Fitting two helices to the sheet of a SnoaL-like protein

A beta sheet that mixes greasy and charged side chains sets a binder two tasks at once. It must cover the nonpolar surface closely, while leaving the nearby polar groups with either a partner or access to water. The site on this SnoaL-like domain-containing protein is such a surface, with isoleucine, valine, methionine and tryptophan lying among several acidic residues.

The target sequence: MDPKAEAEDIHQRREGKTSKSTAANNKAIVLEAIETLFNKRDYAAAERFWSPNYIQHSAHIAPGRDGLFGLVKSPPDTLNYEHDMIVAEGNLVIVHGRFSGSGAPTSWIAADILVMEEGVLAEHWDDTQDEATSVQSKSGNPMFGSSFPG

The starting design, a 67-residue minibinder: HSSRLSPAERAQLRSLMEMFQRQFERLQRMLEQAPDGDNPELQRAYRLVYRAYQALRREFEERLARQ

Modelled complex:
């Protein structure tokens, strides 16, 4: 056994385990942040989840925490977010979910990439699509859950 | 093997893959338009999005392996 190759293999396994532990924590933080901001609209409590230097790459969200919180304050109090999948590895989190109750005619299906730094959300990319009805769907499969919107 | 995923999992995967495709296409266009073809901040963004894509792939591969 090459000692250098063995050392590198041990190092890689250790980093993998540490990343999975960090990934589990990061998933929990993201879910709590989303719930606090989008569903509870507790802006004071939500501030601690986002970096003061938060970087936004979304085309429809203004920069920083102020841009994100401002976006959430605009819709009616019926705005609700629910996730159906969350994946994390190291400092990255990917979440898939649905925004409903915005006052718009359709819900939005959102896919989000989040970069975590020291337990807070530091950087974000997203994509959103209108939730397709069964008539609109080319695939015949709902975009969220097991049924099409009514 | 994506046919063995639940309908909800197939919808999740499709949405996420479409997002990654759009982000990669946007970043590639921005890199092609860079004055000398080298932009460290855009390259960092591309690598982050690619790492996220790889994490998604591994998650679905692991789910299929458990079935």
């Amino acid at each position: 056994m090459d000692p250098k190759a063995e050392a590198e293999d041990i190092h890689q396994r250790r980093e993998g385990k540490t990343s999975k532990s960090t990934a589990a924590n990061n998933k929990a933080i993201v879910l709590e942040a989303i719930e606090t901001l989008f569903n509870k609209r507790d802006y004071a409590a939500a501030e601690r989840f986002w970096s003061p230097n938060y970087i936004q790459h979304s085309a429809h969200i203004a920069p920083g925490r102020d841009g994100l919180f401002g976006l959430v304050k605009s819709p009616p109090d019926t705005l609700n977010y629910e996730h159906d999948m969350i994946v994390a590895e190291g400092n990255l989190v990917i979440v898939h979910g649905r925004f409903s109750g915005s006052g718009a005619p359709t819900s939005w299906i959102a896919a989000d990439i989040l970069v975590m730094e020291e337990g807070v959300l530091a950087e974000h990319w997203d994509d959103t699509q209108d939730e397709a009805t069964s008539v609109q769907s080319k695939s015949g499969n709902p975009m969220f859950g097991s049924s099409f919107p009514g | 093997h994506s046919s063995r995923l639940s309908p909800a999992e197939r919808a999740q995967l499709r949405s996420l893959m479409e997002m990654f495709q759009r982000q990669f296409e946007r970043l590639q266009r921005m890199l092609e338009q860079a004055p000398d073809g080298d932009n460290p901040e855009l390259q960092r963004a591309y690598r982050l999005v690619y790492r996220a894509y790889q994490a998604l792939r591994r998650e679905f591969e692991e789910r299929l392996a458990r079935q």

All structures and outcomes here are computed, and none has been measured in an assay.

The binder meets the site with two helices. The first runs past the target's D84, M85, H96 and D127, and the second past its E89, I94 and W125. Each round mutates the best design so far, called the reference, and is compared with it. All mutations are in the binder.

1. Should E59D, which shortens a second-helix glutamate resting against the target's V87, count as a gain-of-binding mutation? Yes, it is predicted to gain binding, and the variant becomes the reference. D59 still touches V87, while the binder's Q23 now reaches the target's W125 and its R63 reaches M85. The charge is unchanged, so the shorter side chain may simply let the helices settle more closely.

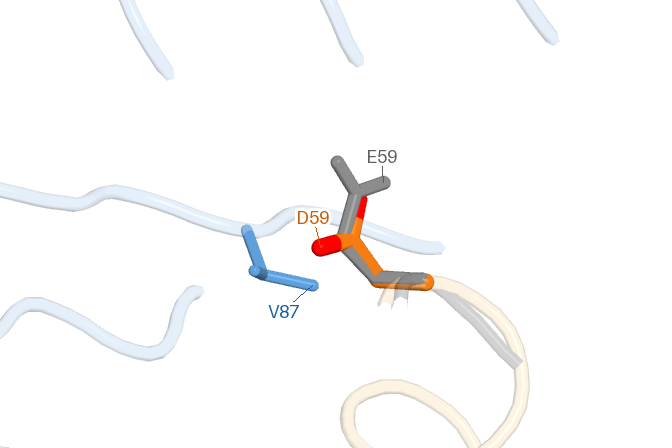
E59D beside the target's V87, with the old side chain in gray, the new one in orange and target residues in blue. Here and below, any dashes link polar atoms that lie close in one sampled model; a bond that most other predictions lack is treated as absent in the text.

2. Q12, in the first helix, hydrogen bonds to the side chain and backbone of the target's D84 and lies against M85 and H96. Does Q12H make a better or a worse binder? A far worse one, by prediction, and no reliable bound arrangement emerges. A rigid ring probably cannot reproduce the reach and geometry of glutamine's amide.

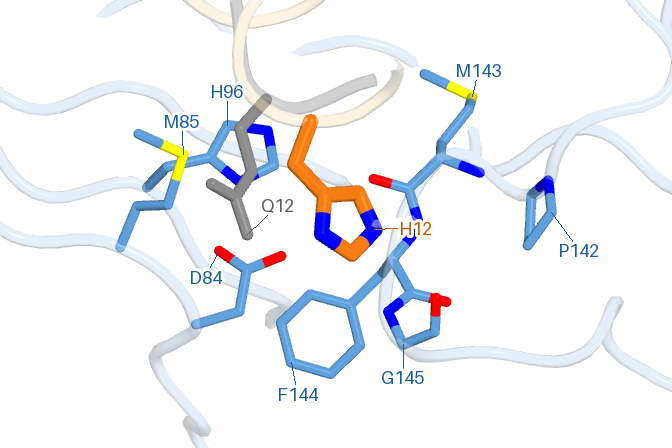
Q12H with the target's D84, M85, H96 and the stretch from P142 to G145.

3. L48I/E62A changes two second-helix residues: L48 sits on the target's W125, and E62 has no lasting contact. Is this variant a poorer binder than the reference? No, it is predicted to be better, and both mutations are carried forward. I48 stays on W125, A62 remains out of contact, and the binder's Q23 slips off W125. These contacts do not explain the gain, and neither mutation can be credited alone.

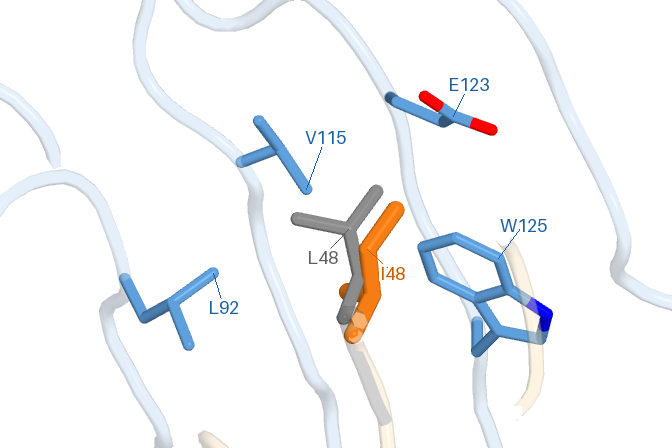
L48I near the target's L92, V115, E123 and W125.

4. Q12H/A55V replaces the glutamine bonded to the target's D84 and a second-helix alanine touching E89. How does it fare against the reference? It fares far worse in the prediction. H12 bonds to D84's side chain but trades its backbone for that of P142, F144 and G145, and the binder's S15 loses the target's H96. V55 adds a contact with I94. Since Q12H was already damaging alone, histidine is the likelier cause.

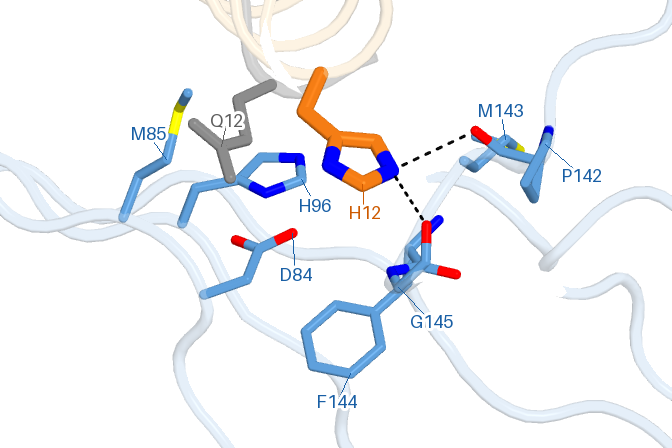
Q12H among the target's D84, M85, H96 and P142 through G145.

5. Q12H/Q23H swaps two first-helix glutamines that hydrogen bond to the target's backbone, at D84 and D126 respectively. Does the binder now hold on more or less avidly? Far less avidly, the model suggests, and it cannot place the binder with confidence. Q12H could account for this by itself, so we learn little about position 23.

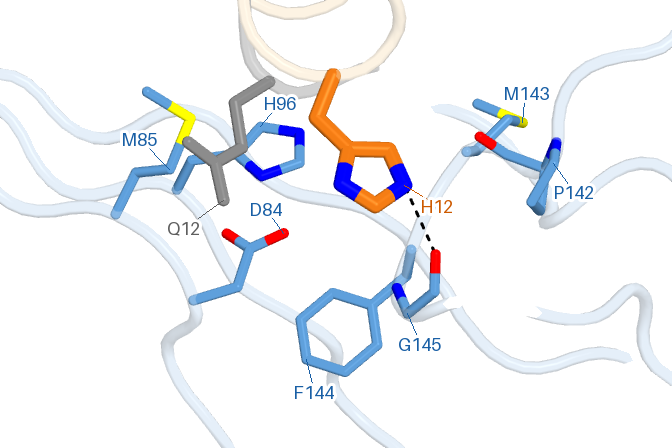
Q12H shown with the target's D84, M85, H96 and residues P142 to G145.

6. A55 touches the target's E89, and R63, farther along the same helix, grazes M85. Is A55Y/R63H a gain-of-binding variant? No, it is predicted to lose a great deal of binding, with no dependable complex to inspect. Tyrosine may be too large for the space beside E89, or histidine may be a poor substitute for a long, charged arginine. The pair cannot separate these possibilities.

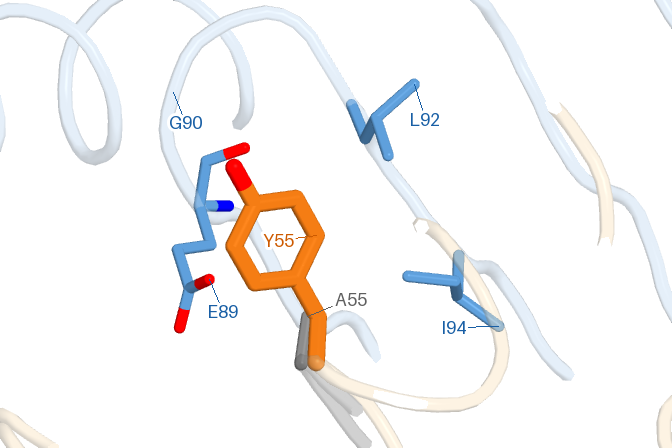
A55Y, laid onto the earlier design's pose, with the target's E89, G90, L92 and I94.

7. L16K/E18K alters the first helix, where L16 nestles against the target's M85, H96 and A111 and E18 only brushes Q129. Is the result a better or a worse binder? The computed answer is much worse, and the binding mode becomes uncertain. Burying lysine's charge where leucine sat is a plausible cause, though E18K is not tested separately.

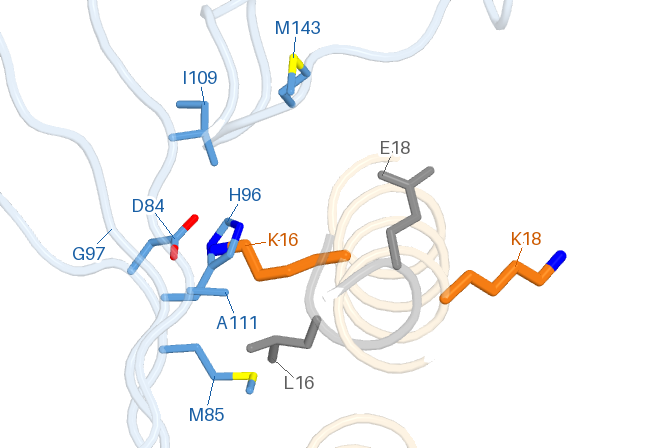
L16K/E18K, laid onto the earlier design's pose, near the target's M85, H96, I109 and A111.

8. R22Y/A55H replaces the first-helix arginine that forms a salt bridge with the target's D127, along with the alanine beside E89. Is it a poorer binder than the reference? Yes, it is predicted to be far poorer, and no convincing complex forms. Tyrosine cannot supply the charge for that bridge, and another ring at 55 may crowd the sheet. Either could be responsible.

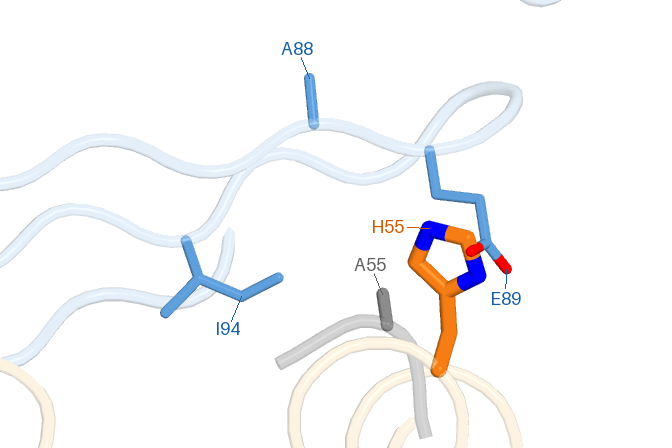
A55H, superposed on the earlier design's pose, with the target's A88, E89 and I94.

9. R63 makes only glancing contact with the target's M85. How does R63F compare with the reference? It fares far worse in the model, which no longer settles on a bound position. So light a contact does not explain so large a loss. Perhaps this end of the helix benefits from a flexible positive charge near an acidic target. The result also raises the suspicion that R63H contributed in round 6.

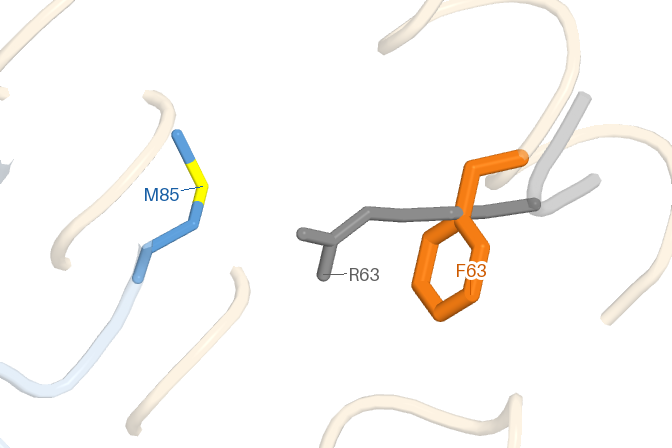
R63F, laid onto the earlier design's pose, beside the target's M85.

10. R22E/R51N changes an arginine on each helix: R22 pairs with the target's D127, while R51 hydrogen bonds to N91 and leans on L92. Is binding more or less avid afterward? Much less avid, according to the prediction, with no trustworthy placement of the binder. Glutamate would be expected to repel D127, and asparagine may be too short to reach N91, but their shares of the loss are unknown.

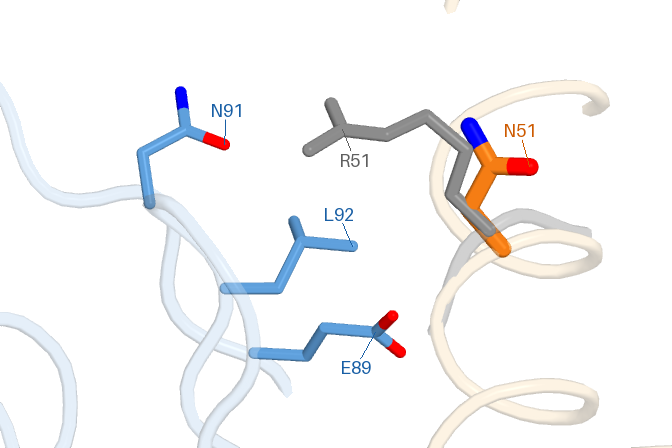
R51N with the target's E89, N91 and L92.

11. Does I48V, which trims one carbon from the isoleucine on the target's W125, qualify as a gain-of-binding mutation? No, it is predicted to lose binding, though less severely than the preceding variants. V48 still touches W125. Leucine and isoleucine are both larger, so valine probably covers less of the tryptophan ring.

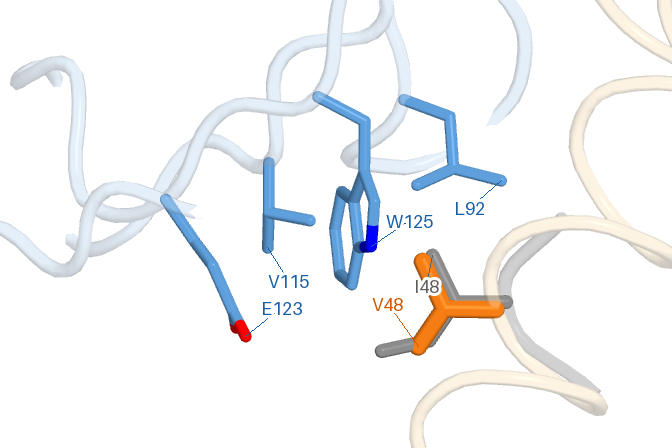
I48V near the target's L92, V115, E123 and W125.

12. E18R/L42A replaces the glutamate that brushes the target's Q129 and a second-helix leucine with no steady target contact. Does it yield a better or a worse binder? A far better one, by prediction, and it becomes the reference. R18 forms a salt bridge with D127 and both hydrogen bonds to and rests against Q129. The binder's S15 also bonds to Q129, and its M19 spreads onto D112 and D126, although F60 leaves the target's M85. Turning likely repulsion from D127 into attraction is an appealing explanation, but L42A may contribute too.

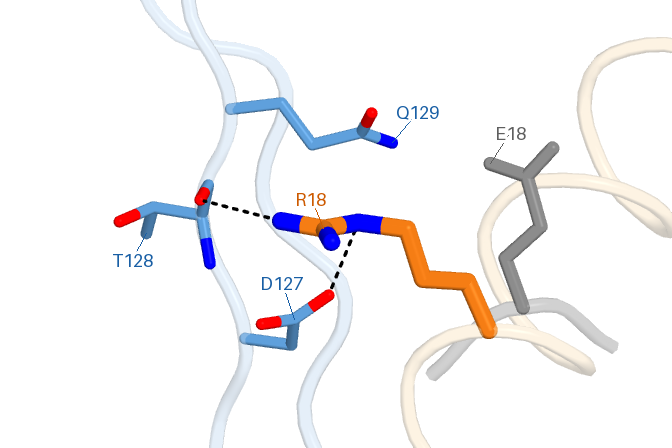
E18R with the target's D127, T128 and Q129.

13. L16M/F20L reshapes the nonpolar face of the first helix, where L16 meets the target's M85, H96 and A111 and F20 meets I113. Is this a poorer binder than the reference? Yes, far poorer in the prediction. M16 keeps leucine's partners and adds I94, but L20 hardly reaches I113, and the binder's V49 loses W125. The smaller residue at 20 may leave a gap, though methionine could also disturb the fit.

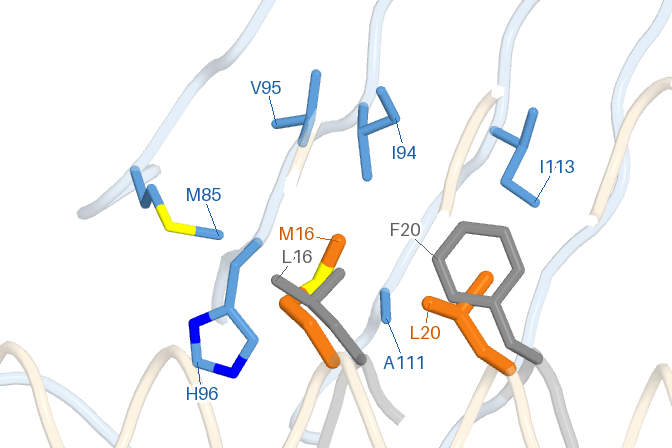
L16M/F20L over the target's M85, I94, H96, A111 and I113.

14. Q12N/R66A shortens the glutamine bonded to the target's D84 and removes a second-helix arginine with no persistent contact. How does the pair fare? Far worse than the reference, the model predicts. N12 keeps a bond to D84's side chain but loses its backbone and the contact with H96, and the binder's R18 loses its bridge to D127. The amide seems to need glutamine's full length, although losing R66's charge may also matter.

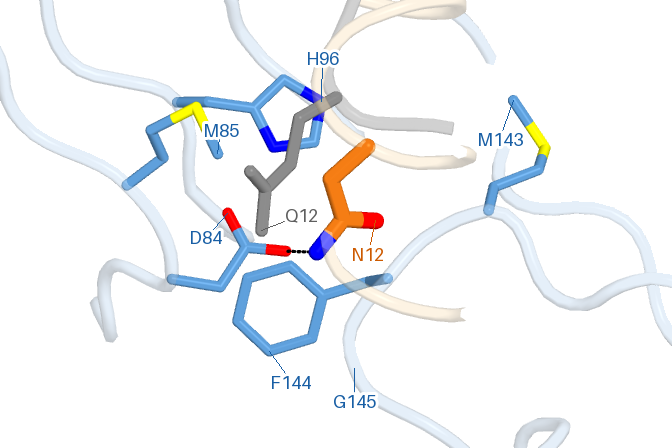
Q12N near the target's D84, M85, H96 and M143 to G145.

15. A55I/R63K enlarges the alanine beside the target's E89 and exchanges the arginine that skims M85 and V87. Does the binder attach more or less avidly? Apparently neither: predicted binding is about the same, and the reference stays. I55 touches V87, L92 and I94 as well as E89, while K63 still grazes M85. Position 55 seems to have room for an aliphatic side chain, and lysine preserves the charge at 63. The added contacts bring no net gain, unless the two mutations offset each other.

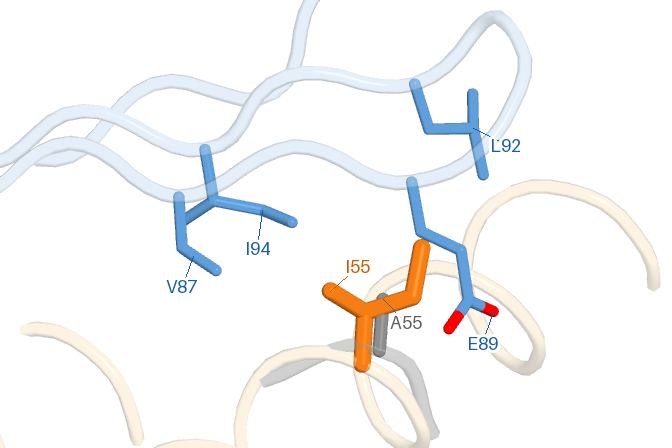
A55I among the target's V87, E89, L92 and I94.

16. L16F/F20Y enlarges both the leucine against the target's M85, H96 and A111 and the phenylalanine on I113. Should it be considered a gain-of-binding variant? No, the predicted loss is large, and the binder shifts on the target. Y20 adds I94, A111 and a hydrogen bond to D112's backbone, but F16 loses A111, and the binder's Q12 lets go of M85 and the backbone of D84. The extra bulk probably pushes the first helix out of position.

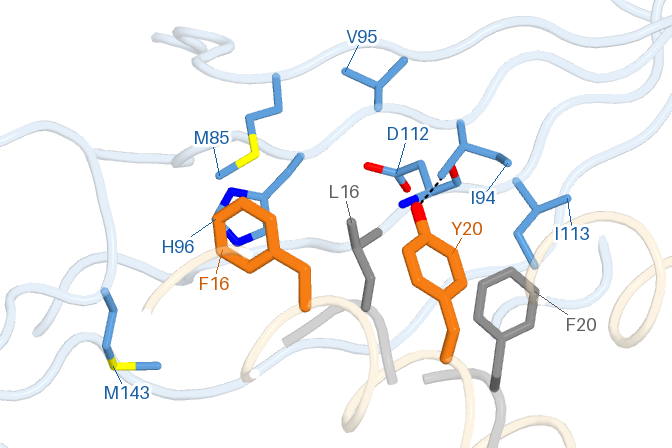
L16F/F20Y with the target's M85, I94, H96, D112 and I113.

17. L16W/R63F puts aromatic rings in place of the leucine over the target's M85, H96 and A111 and the arginine skimming M85 and V87. Is the binder better or worse for it? Much worse in the model, which finds no credible way to dock it. Tryptophan may well overfill the space, but R63F was already damaging alone, so this says little about position 16.

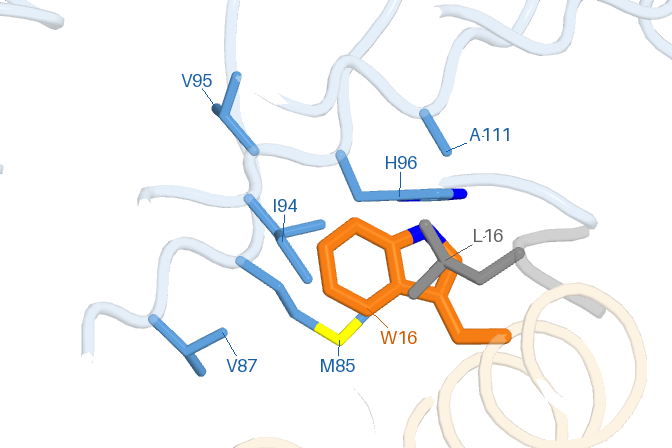
L16W with the target's M85, V87, I94, H96 and A111.

18. A52, in the second helix, lies against the target's I94 and I113. Is A52L a poorer binder than the reference? Yes, it is predicted to be far poorer. L52 additionally reaches L92 and V93, but across the interface the binder's Q12 loses H96, L16 loses A111 and R18 loses its bridge to D127. Leucine seems to act as a wedge, gaining local contacts at the expense of the first helix.

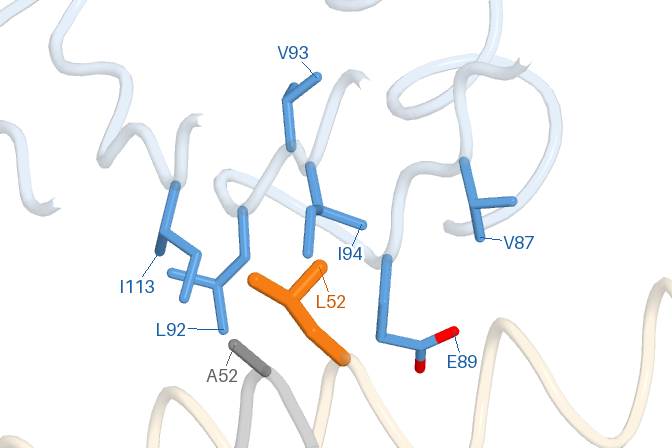
A52L among the target's V87, E89, L92, V93, I94 and I113.

The best design overall comes from round 12 and carries E18R/L42A/L48I/E59D/E62A. It is predicted to bind far better than the starting design, and its interface is modelled with confidence.

Its sequence: HSSRLSPAERAQLRSLMRMFQRQFERLQRMLEQAPDGDNPEAQRAYRIVYRAYQALRRDFEARLARQ

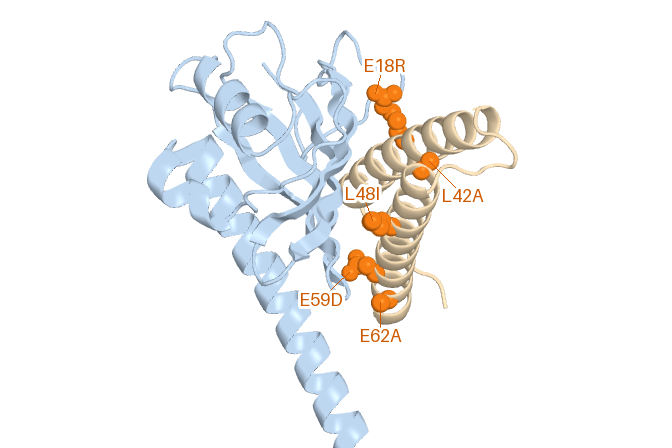
The whole final complex, with the target in pale blue, the binder in pale orange and side chains that differ from the start as orange spheres.

What does this target want from a binder? The predictions favor a closely fitted nonpolar center. The binder's L16, M19 and F20 cover the target's M85, H96, A111 and I113, and every attempt to change 16 or 20 does badly, though always alongside another mutation. Position 52 appears to need a small residue over I94 and I113. Position 48 prefers isoleucine to valine on W125.

Around that center, the predictions favor polar side chains with the right reach and charge. These include glutamine at 12 for the target's D84, and arginines at 18 and 22 for its D127. Aspartate does better than glutamate at 59, and a long, positive residue seems to suit 63. The binder's S15, Q23, R44, R51 and R58 supply further polar links in the model, but none is tested alone.

The predictions argue against histidine or asparagine at 12, leucine at 52 and phenylalanine at 63, and more tentatively against charge or extra bulk at 16, rings at 55 and acids facing D127. On this sheet, a larger side chain that touches more of the target can still give weaker predicted binding, probably by displacing contacts that already fit.